The surface covered by this antibody Fv lay mostly on helices of its target, the FAD assembly factor SdhE from an unclassified gammaproteobacterium. It combined a hydrophobic patch of leucines, isoleucines, a valine and a tyrosine with several charged side chains.

Target sequence: MEISRVIWKCRKGIREIDILLSRYTEKIYPTLDKKQQDIYVEFIDLDTYEILDMLVNNKSCDKKYQKIVEALKSFN

Starting Fv: VH: QVQLVQSGAEVKKPGASVKVSCKAFGYTSTKYYIHWVRQAPGQGLEWVGWIIWESGITNYAQKFQGRVTMTRDTSISTAYMELSRLRSDDTAVYYCARDDLTDWEEEIWGQGTMVTVSS VL: DIQMTQSPSSVSASVGDRVTIACRASESIYEFLNWYQQRPGKAPQLLIYAATSLASGVPSRFSGSGSGTDFTLTINSLQPEDFATYYCQQHNIFTSTFGGGTKLEIK

Folding the sequences together gives this model.
């Protein structure tokens, strides 16, 4: 998916999430392969509170998101 | 005008638990954090954790994991912080603070609740 | 663990002075830094958010600067009500950490 469309999806409505996802997308998304990009887009389309809960409570609803969650938690 | 009003001072013995309440008054949205911050006498501010009002999702400082529980009752517009296995160094003023999920410039604090832990 | 180092721990100044308070993060926090004022016996009050932006109702004599790891609160032309303790705070969705505080005392 084109990066400009993925950046639009980063508007989740929580200020810290929106900034984290936008910065990660701008810097890291172009370096991901097609499979990784498809999983990332699927992750961004999840409910905002589900994303937040995974990021802060180490909750994992699916193994396929574990790497994305760890990458976001360590992203600076 | 939105206000946060906290429960009254508590005196507890070591090993007990305390539950502090934080009631919101005034018209407000549901899209906010409630933070809990404490301050021991003569000391600085220490973040305890937050709860998202709408979802009930919590996040606690590592120091308090396993001893703190944050909840809210939406029917009475009240957030709670419960701290268990109290020690003398838990003696502090405990504040609740409301922080909007979308707007960084607005933050409302409760008046604080003194919790004293002594034998 | 992000540590916030605040300096000085106290400063003595007179009404009308310009005061600068520093805050350093142990790793980059971008602009996710707040400044608070706490008067004796009162809850903290937000002064500056996002490192540089004035909170609602805060006088323009307060200003914040910096990004990354090094941040500064500046108070121009001190007023009697400005003698208080000041805290910096880093915040992200994962943690929040306060600096140790700076007590601003009348000289």

All structures were modeled, and every binding outcome was predicted from them rather than measured. Binder residues carry H: or L: for the heavy or light chain, while target residues have no prefix. Numbering is sequential along each chain. Each trial was compared with the baseline, the best design up to that point, and only improvements were carried forward.

Trial 1 combined H:S29F with H:L101Y, and predicted affinity increased. In CDR-H3, H:Leu101 had offered only a backbone hydrogen bond to Arg15. Tyrosine kept it, packed against Ile14 and Tyr49, and hydrogen-bonded to Tyr49, although L:Ile93 lost contact with Val56. The longer, hydroxyl-tipped side chain plausibly helped, but was not tested apart from H:Phe29, which made no steady contact. Both changes entered the baseline.

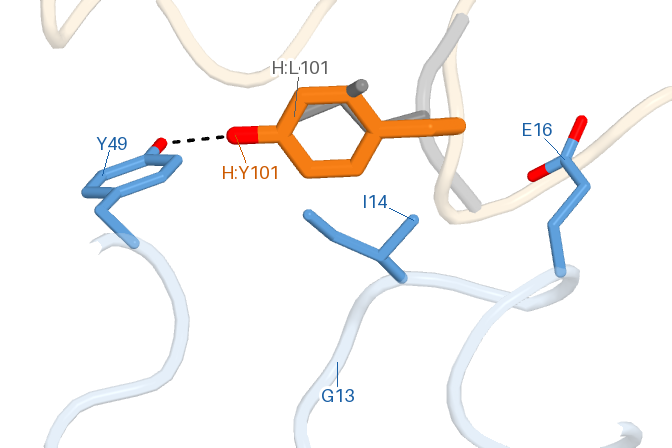
H:L101Y beside Ile14 and Tyr49, with the old side chain gray, the new one orange and target residues blue. Here and below, any dashes link polar atoms that lie close in one sampled model; the description keeps to bonds found in a majority of the models.

Trial 2, H:Y33F with H:W53L, was predicted to be strongly deleterious. Without its hydroxyl, H:Phe33 in CDR-H1 gave up a hydrogen bond and packing with Glu16 and lay against Ile14. Neither residue at H:53 steadily touched the target, so any effect there was probably indirect.

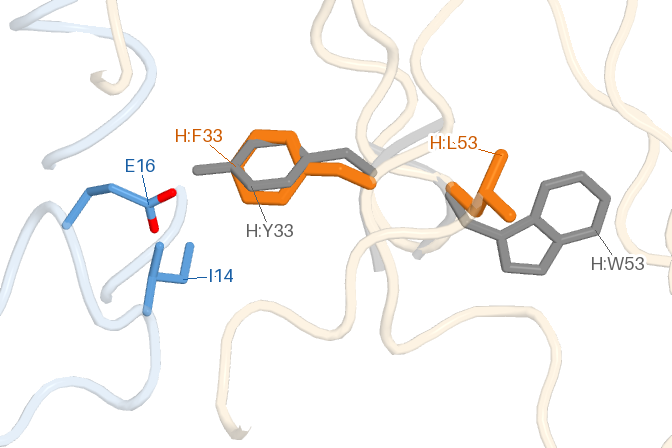
H:Y33F and H:W53L, shown with Ile14 and Glu16.

In trial 3, H:Y33F, H:Y101H and L:T95S sharply decreased predicted affinity. They removed the hydroxyls of two tyrosines that had bonded to Glu16 and Tyr49, but the complex could not be modeled reliably, leaving the new contacts unknown.

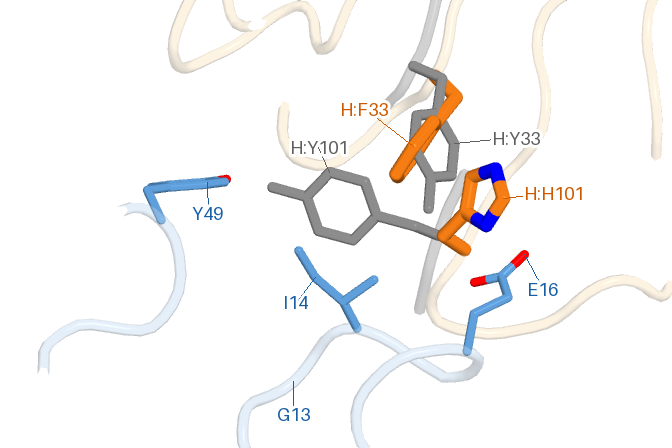
H:Y101H and H:Y33F near Ile14, Glu16 and Tyr49.

Trial 4 paired H:T58M with H:T102L and was expected to reduce affinity greatly. H:Thr58 had only grazed Val56, and H:Thr102 had brushed Gly13 and Arg15. Larger side chains may have disturbed the loops, though no dependable structure emerged to show it.

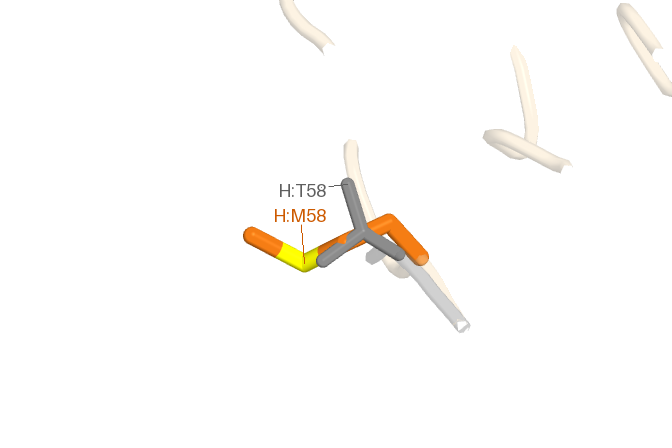
H:T58M, with the variant superimposed on the earlier design's pose.

With H:I52V, H:I57V and L:Y30F in trial 5, predicted affinity fell steeply. Both CDR-H2 isoleucines had rested against Tyr49 and Leu52, and L:Tyr30 had hydrogen-bonded to the Asn76 backbone. Trimming all three perhaps cost too much contact, but the variant's placement was uncertain.

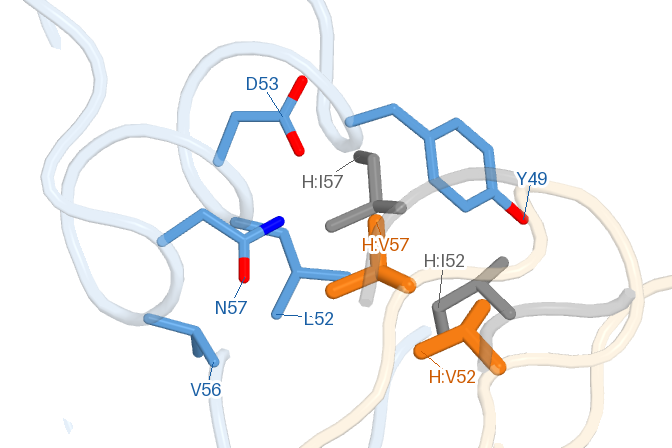
H:I57V and H:I52V with Tyr49, Leu52 and Asp53.

Trial 6 introduced H:S55I and H:T102E, which were predicted to be highly deleterious. The small H:Ser55 had fitted against Tyr49. Extra bulk there, or a new charge near Gly13 and Arg15, could have been responsible; the model was too uncertain to tell.

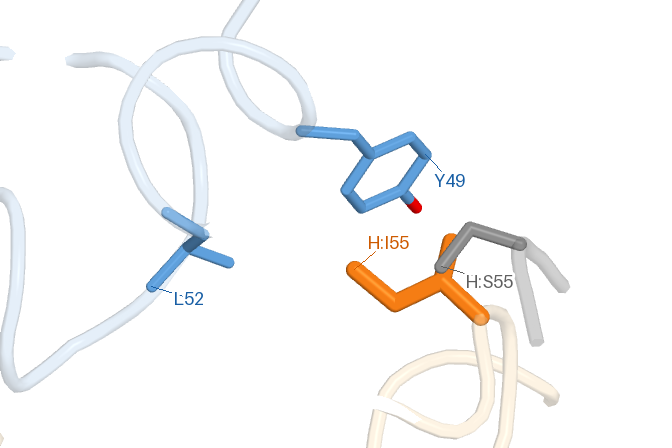
H:S55I next to Tyr49 and Leu52.

H:I52W and L:E27Q, in trial 7, were expected to reduce affinity severely. No trustworthy arrangement was found. Tryptophan may have crowded the space that H:Ile52 had filled beside Tyr49 and Leu52, whereas L:Glu27 had merely skimmed Asn76.

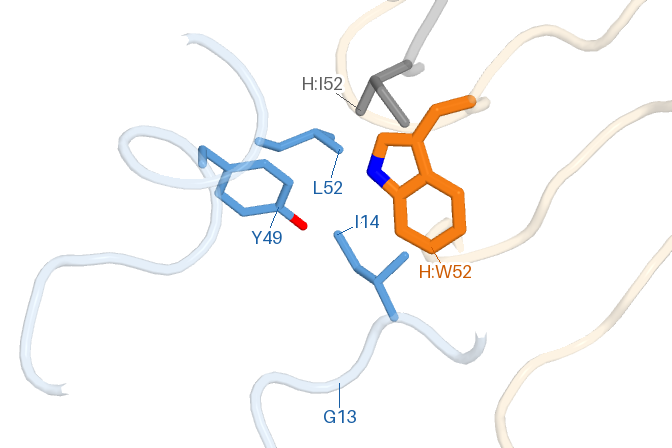
H:I52W among Ile14, Tyr49 and Leu52.

Trial 8 made the changes H:S55T, L:Y30Q and L:H91Y, and predicted affinity decreased. H:Thr55 still met Tyr49. L:Gln30 hydrogen-bonded to Arg23 but let go of Asn76, while L:Tyr91 lost the histidine's hydrogen bond to Glu16. New CDR-H3 contacts, including a salt bridge from H:Asp99 to Arg15, apparently did not compensate.

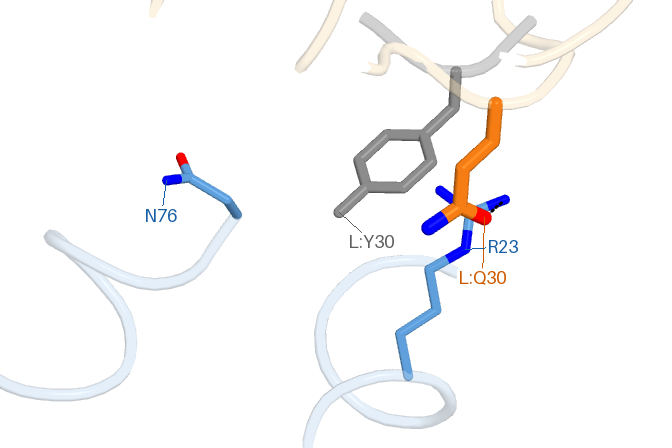
L:Y30Q with Arg23 and Asn76.

Trial 9 brought together H:Y33F and H:I52V and was predicted to be beneficial. H:Phe33 again exchanged Glu16 for Ile14, a suitable partner for a nonpolar ring, and H:Val52 kept Tyr49 but no longer reached Leu52. These contacts did not readily explain the gain. Each change had appeared in unfavorable combinations, a reminder that a combined result cannot be assigned to every member. Both joined the baseline.

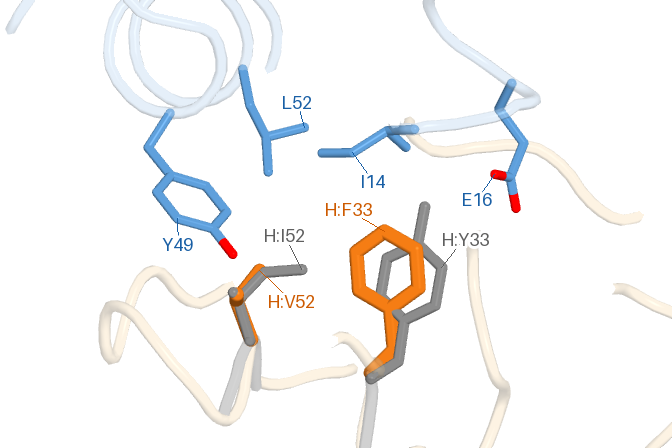
H:Y33F and H:I52V with Ile14, Glu16, Tyr49 and Leu52.

In trial 10, H:Y101H and L:N92S produced a large decrease in predicted affinity. Histidine retained Ile14 and the backbone bond to Arg15 but lost both interactions with Tyr49, probably because it was too short. Position L:92 had no steady contact before or after.

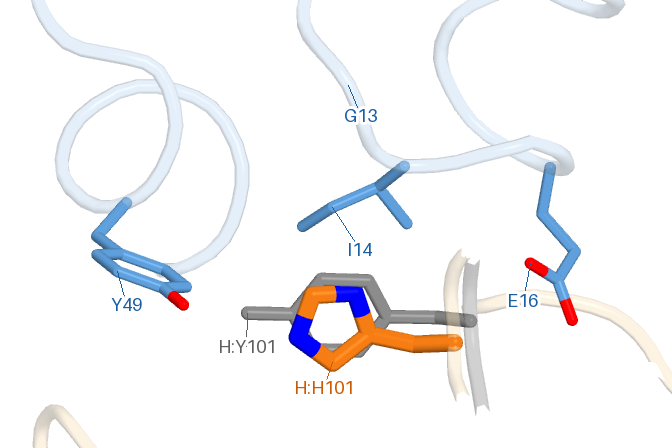
H:Y101H alongside Ile14 and Tyr49.

Trial 11 combined the reversions H:F29S and H:Y101L with L:Y30N and was predicted to be very deleterious. It removed the tyrosines that had engaged Ile14 and Tyr49 on one side and Arg23 and Asn76 on the other. Without a reliable complex, those losses remained only a likely cause.

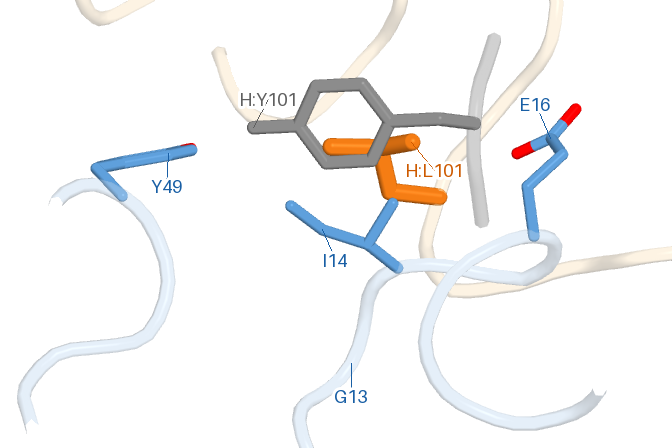
H:Y101L near Gly13, Ile14 and Tyr49.

Trial 12, H:W53L with H:Y101H, was expected to reduce affinity. Histidine again missed Tyr49, and L:Ile93 slipped away from Leu55, while H:Leu53 stayed out of steady contact.

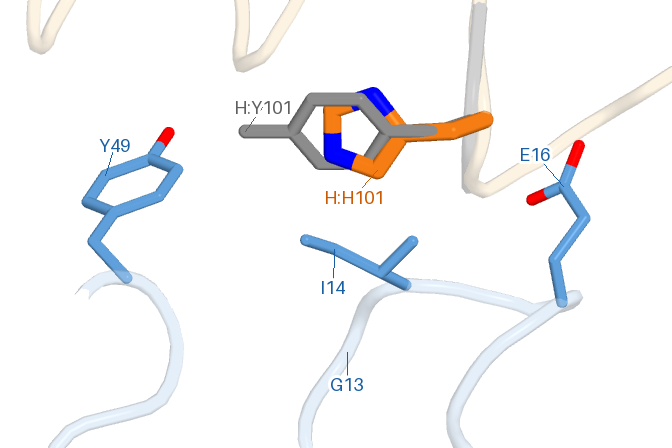
H:Y101H with Ile14, Glu16 and Tyr49.

Trial 13 repeated H:W53L and H:Y101H with L:T95S added, and predicted affinity again decreased. L:Ser95 made no lasting contact. H:Trp104 gained a hydrogen bond to Glu16 and L:Ile93 reached Val56, yet these seemingly could not replace the link from H:101 to Tyr49.

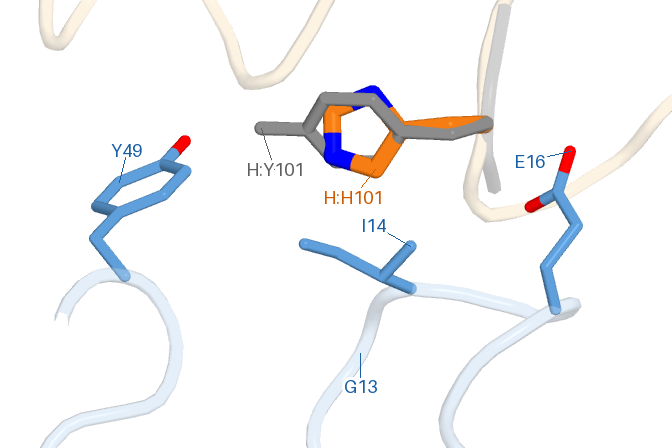
H:Y101H amid Gly13, Ile14, Glu16 and Tyr49.

H:D99I, L:N92S and L:T95S, in trial 14, were expected to enhance affinity. In the baseline, H:Asp99 lacked its original salt bridge to Arg15 and sat near the similarly charged Glu16. Isoleucine made no steady contact, so it may have helped simply by relieving repulsion. L:Ser92 lightly touched Glu16, L:Ser95 stayed clear, H:Tyr101 gained Gly13, and L:Ile93 lost Leu55. Their separate contributions were unresolved, and all three changes passed into the baseline.

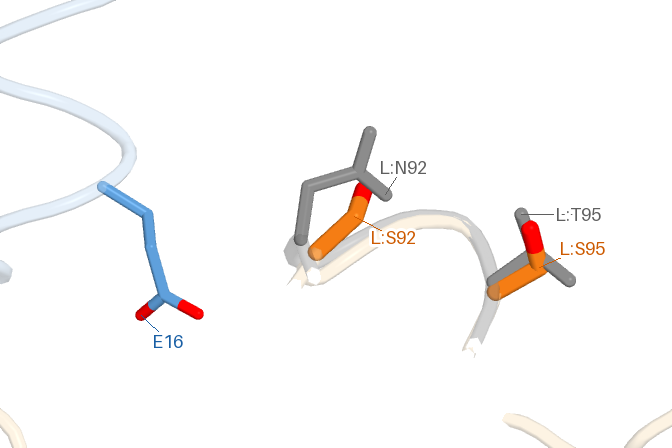
L:N92S and L:T95S, shown with Glu16.

Trial 15 tested H:F33M, L:S28T and L:Y30L, and predicted affinity dropped sharply. H:Met33 added Leu52 to its Ile14 contact, and L:Thr28 grazed Asn76. L:Leu30 lay against Phe75 and Asn76 but lost Arg23 and the backbone hydrogen bond. H:Tyr101 also lost its bonds to Arg15 and Tyr49, and new polar contacts to Arg15 and Glu16 apparently fell short of replacing them.

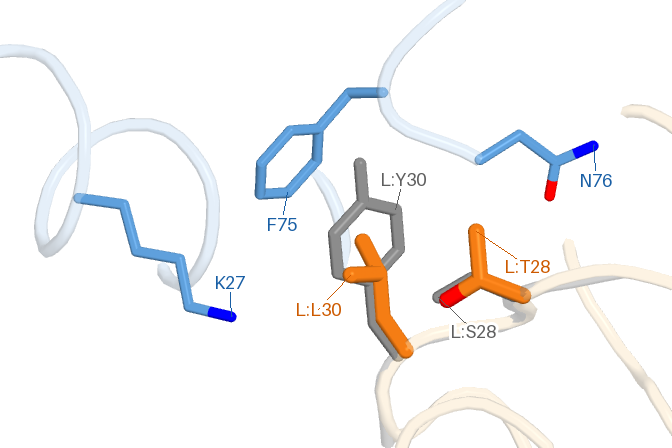
L:Y30L and L:S28T near Lys27, Phe75 and Asn76, with the old binder superimposed on the new pose.

In trial 16, L:S92D and L:F94V were predicted to be strongly deleterious. L:Phe94 in CDR-L3 had spanned Leu20, Leu55 and Lys73, probably beyond a valine's reach, and aspartate risked repelling Glu16. The modeled complex was too uncertain to confirm either idea.

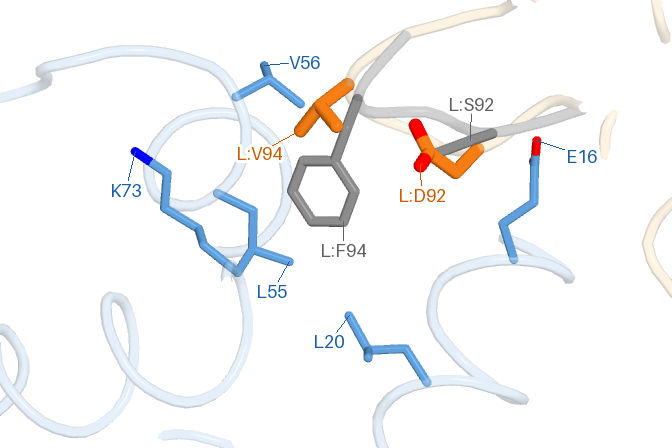
L:F94V and L:S92D near Glu16, Leu20, Leu55 and Lys73, with the variant superimposed on the earlier pose.

Trial 17, L:F32L with L:I93L, was predicted to be roughly neutral. L:Leu93 added Ile17 and Leu55 to its contacts, but L:Leu32 scarcely reached Ile19, and L:His91 lost its bond to Glu16. Gains and losses seemed to cancel, and the baseline stood.

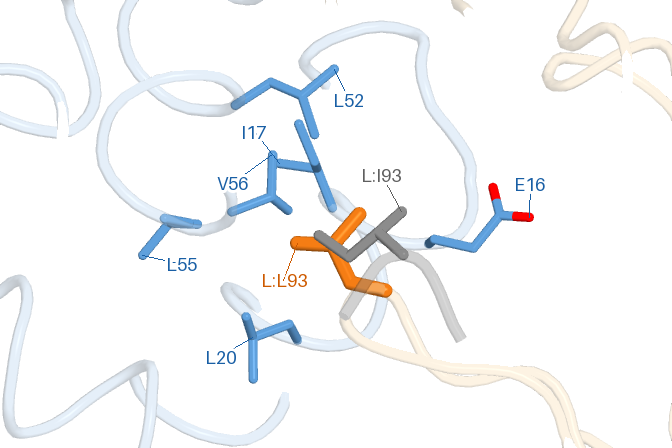
L:I93L among Glu16, Ile17, Leu52 and Leu55.

Trial 18 paired H:E54L with H:W104K and was expected to reduce affinity greatly. H:Leu54 still touched Tyr49 but could not hydrogen-bond to it. The broad ring of H:Trp104 had covered Arg15, Glu16 and Ile19, whereas the flexible lysine held none of them. H:Tyr101 also parted from Gly13 and Tyr49, suggesting wider disruption of CDR-H3.

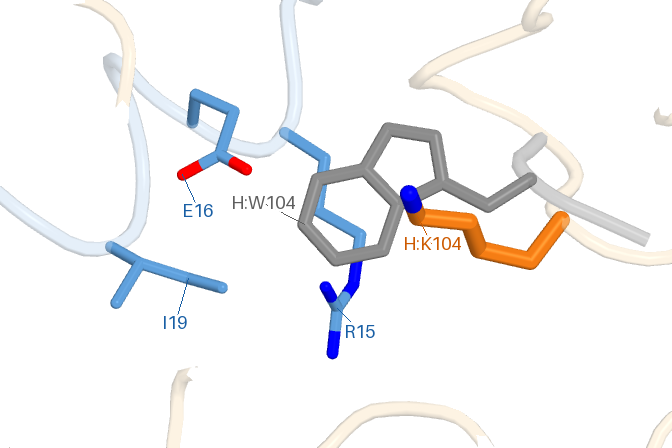
H:W104K with Arg15, Glu16 and Ile19.

The best design overall came from trial 14, with a confidently modeled interface and predicted affinity far above the start. It carried H:S29F, H:Y33F, H:I52V, H:D99I, H:L101Y, L:N92S and L:T95S.

Final Fv: VH: QVQLVQSGAEVKKPGASVKVSCKAFGYTFTKYFIHWVRQAPGQGLEWVGWIVWESGITNYAQKFQGRVTMTRDTSISTAYMELSRLRSDDTAVYYCARIDYTDWEEEIWGQGTMVTVSS VL: DIQMTQSPSSVSASVGDRVTIACRASESIYEFLNWYQQRPGKAPQLLIYAATSLASGVPSRFSGSGSGTDFTLTINSLQPEDFATYYCQQHSIFSSTFGGGTKLEIK

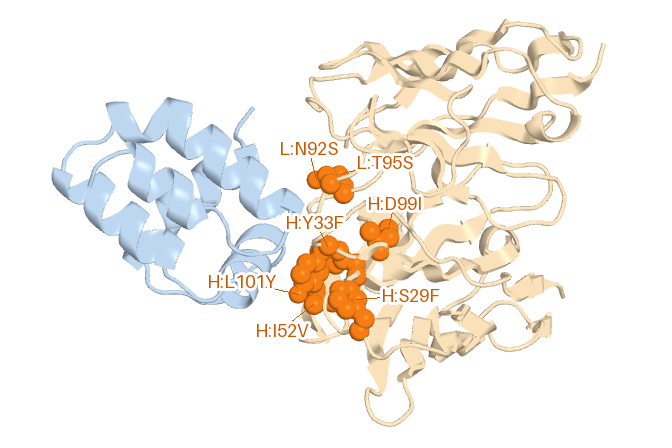
The final complex, with the target pale blue, the binder pale orange and side chains that differ from the start as orange spheres.

Although changes were always tested in groups, the predictions favored an interface carried by aromatic side chains: tyrosine at H:101 for Ile14 and Tyr49, tyrosine at L:30 for Arg23 and Asn76, tryptophan at H:104 across Arg15, Glu16 and Ile19, and phenylalanine at L:94 against Leu20 and Leu55. Around Tyr49 they favored modest side chains at H:52, H:55 and H:57 and a hydrogen-bonding partner at H:54, with H:Val52 accompanied by H:Phe33 on Ile14. Near Glu16 they favored histidine at L:91 and uncharged residues at H:99 and L:92. They disfavored combinations that shrank those four aromatics, added bulk to CDR-H2 or placed negative charge beside Glu16.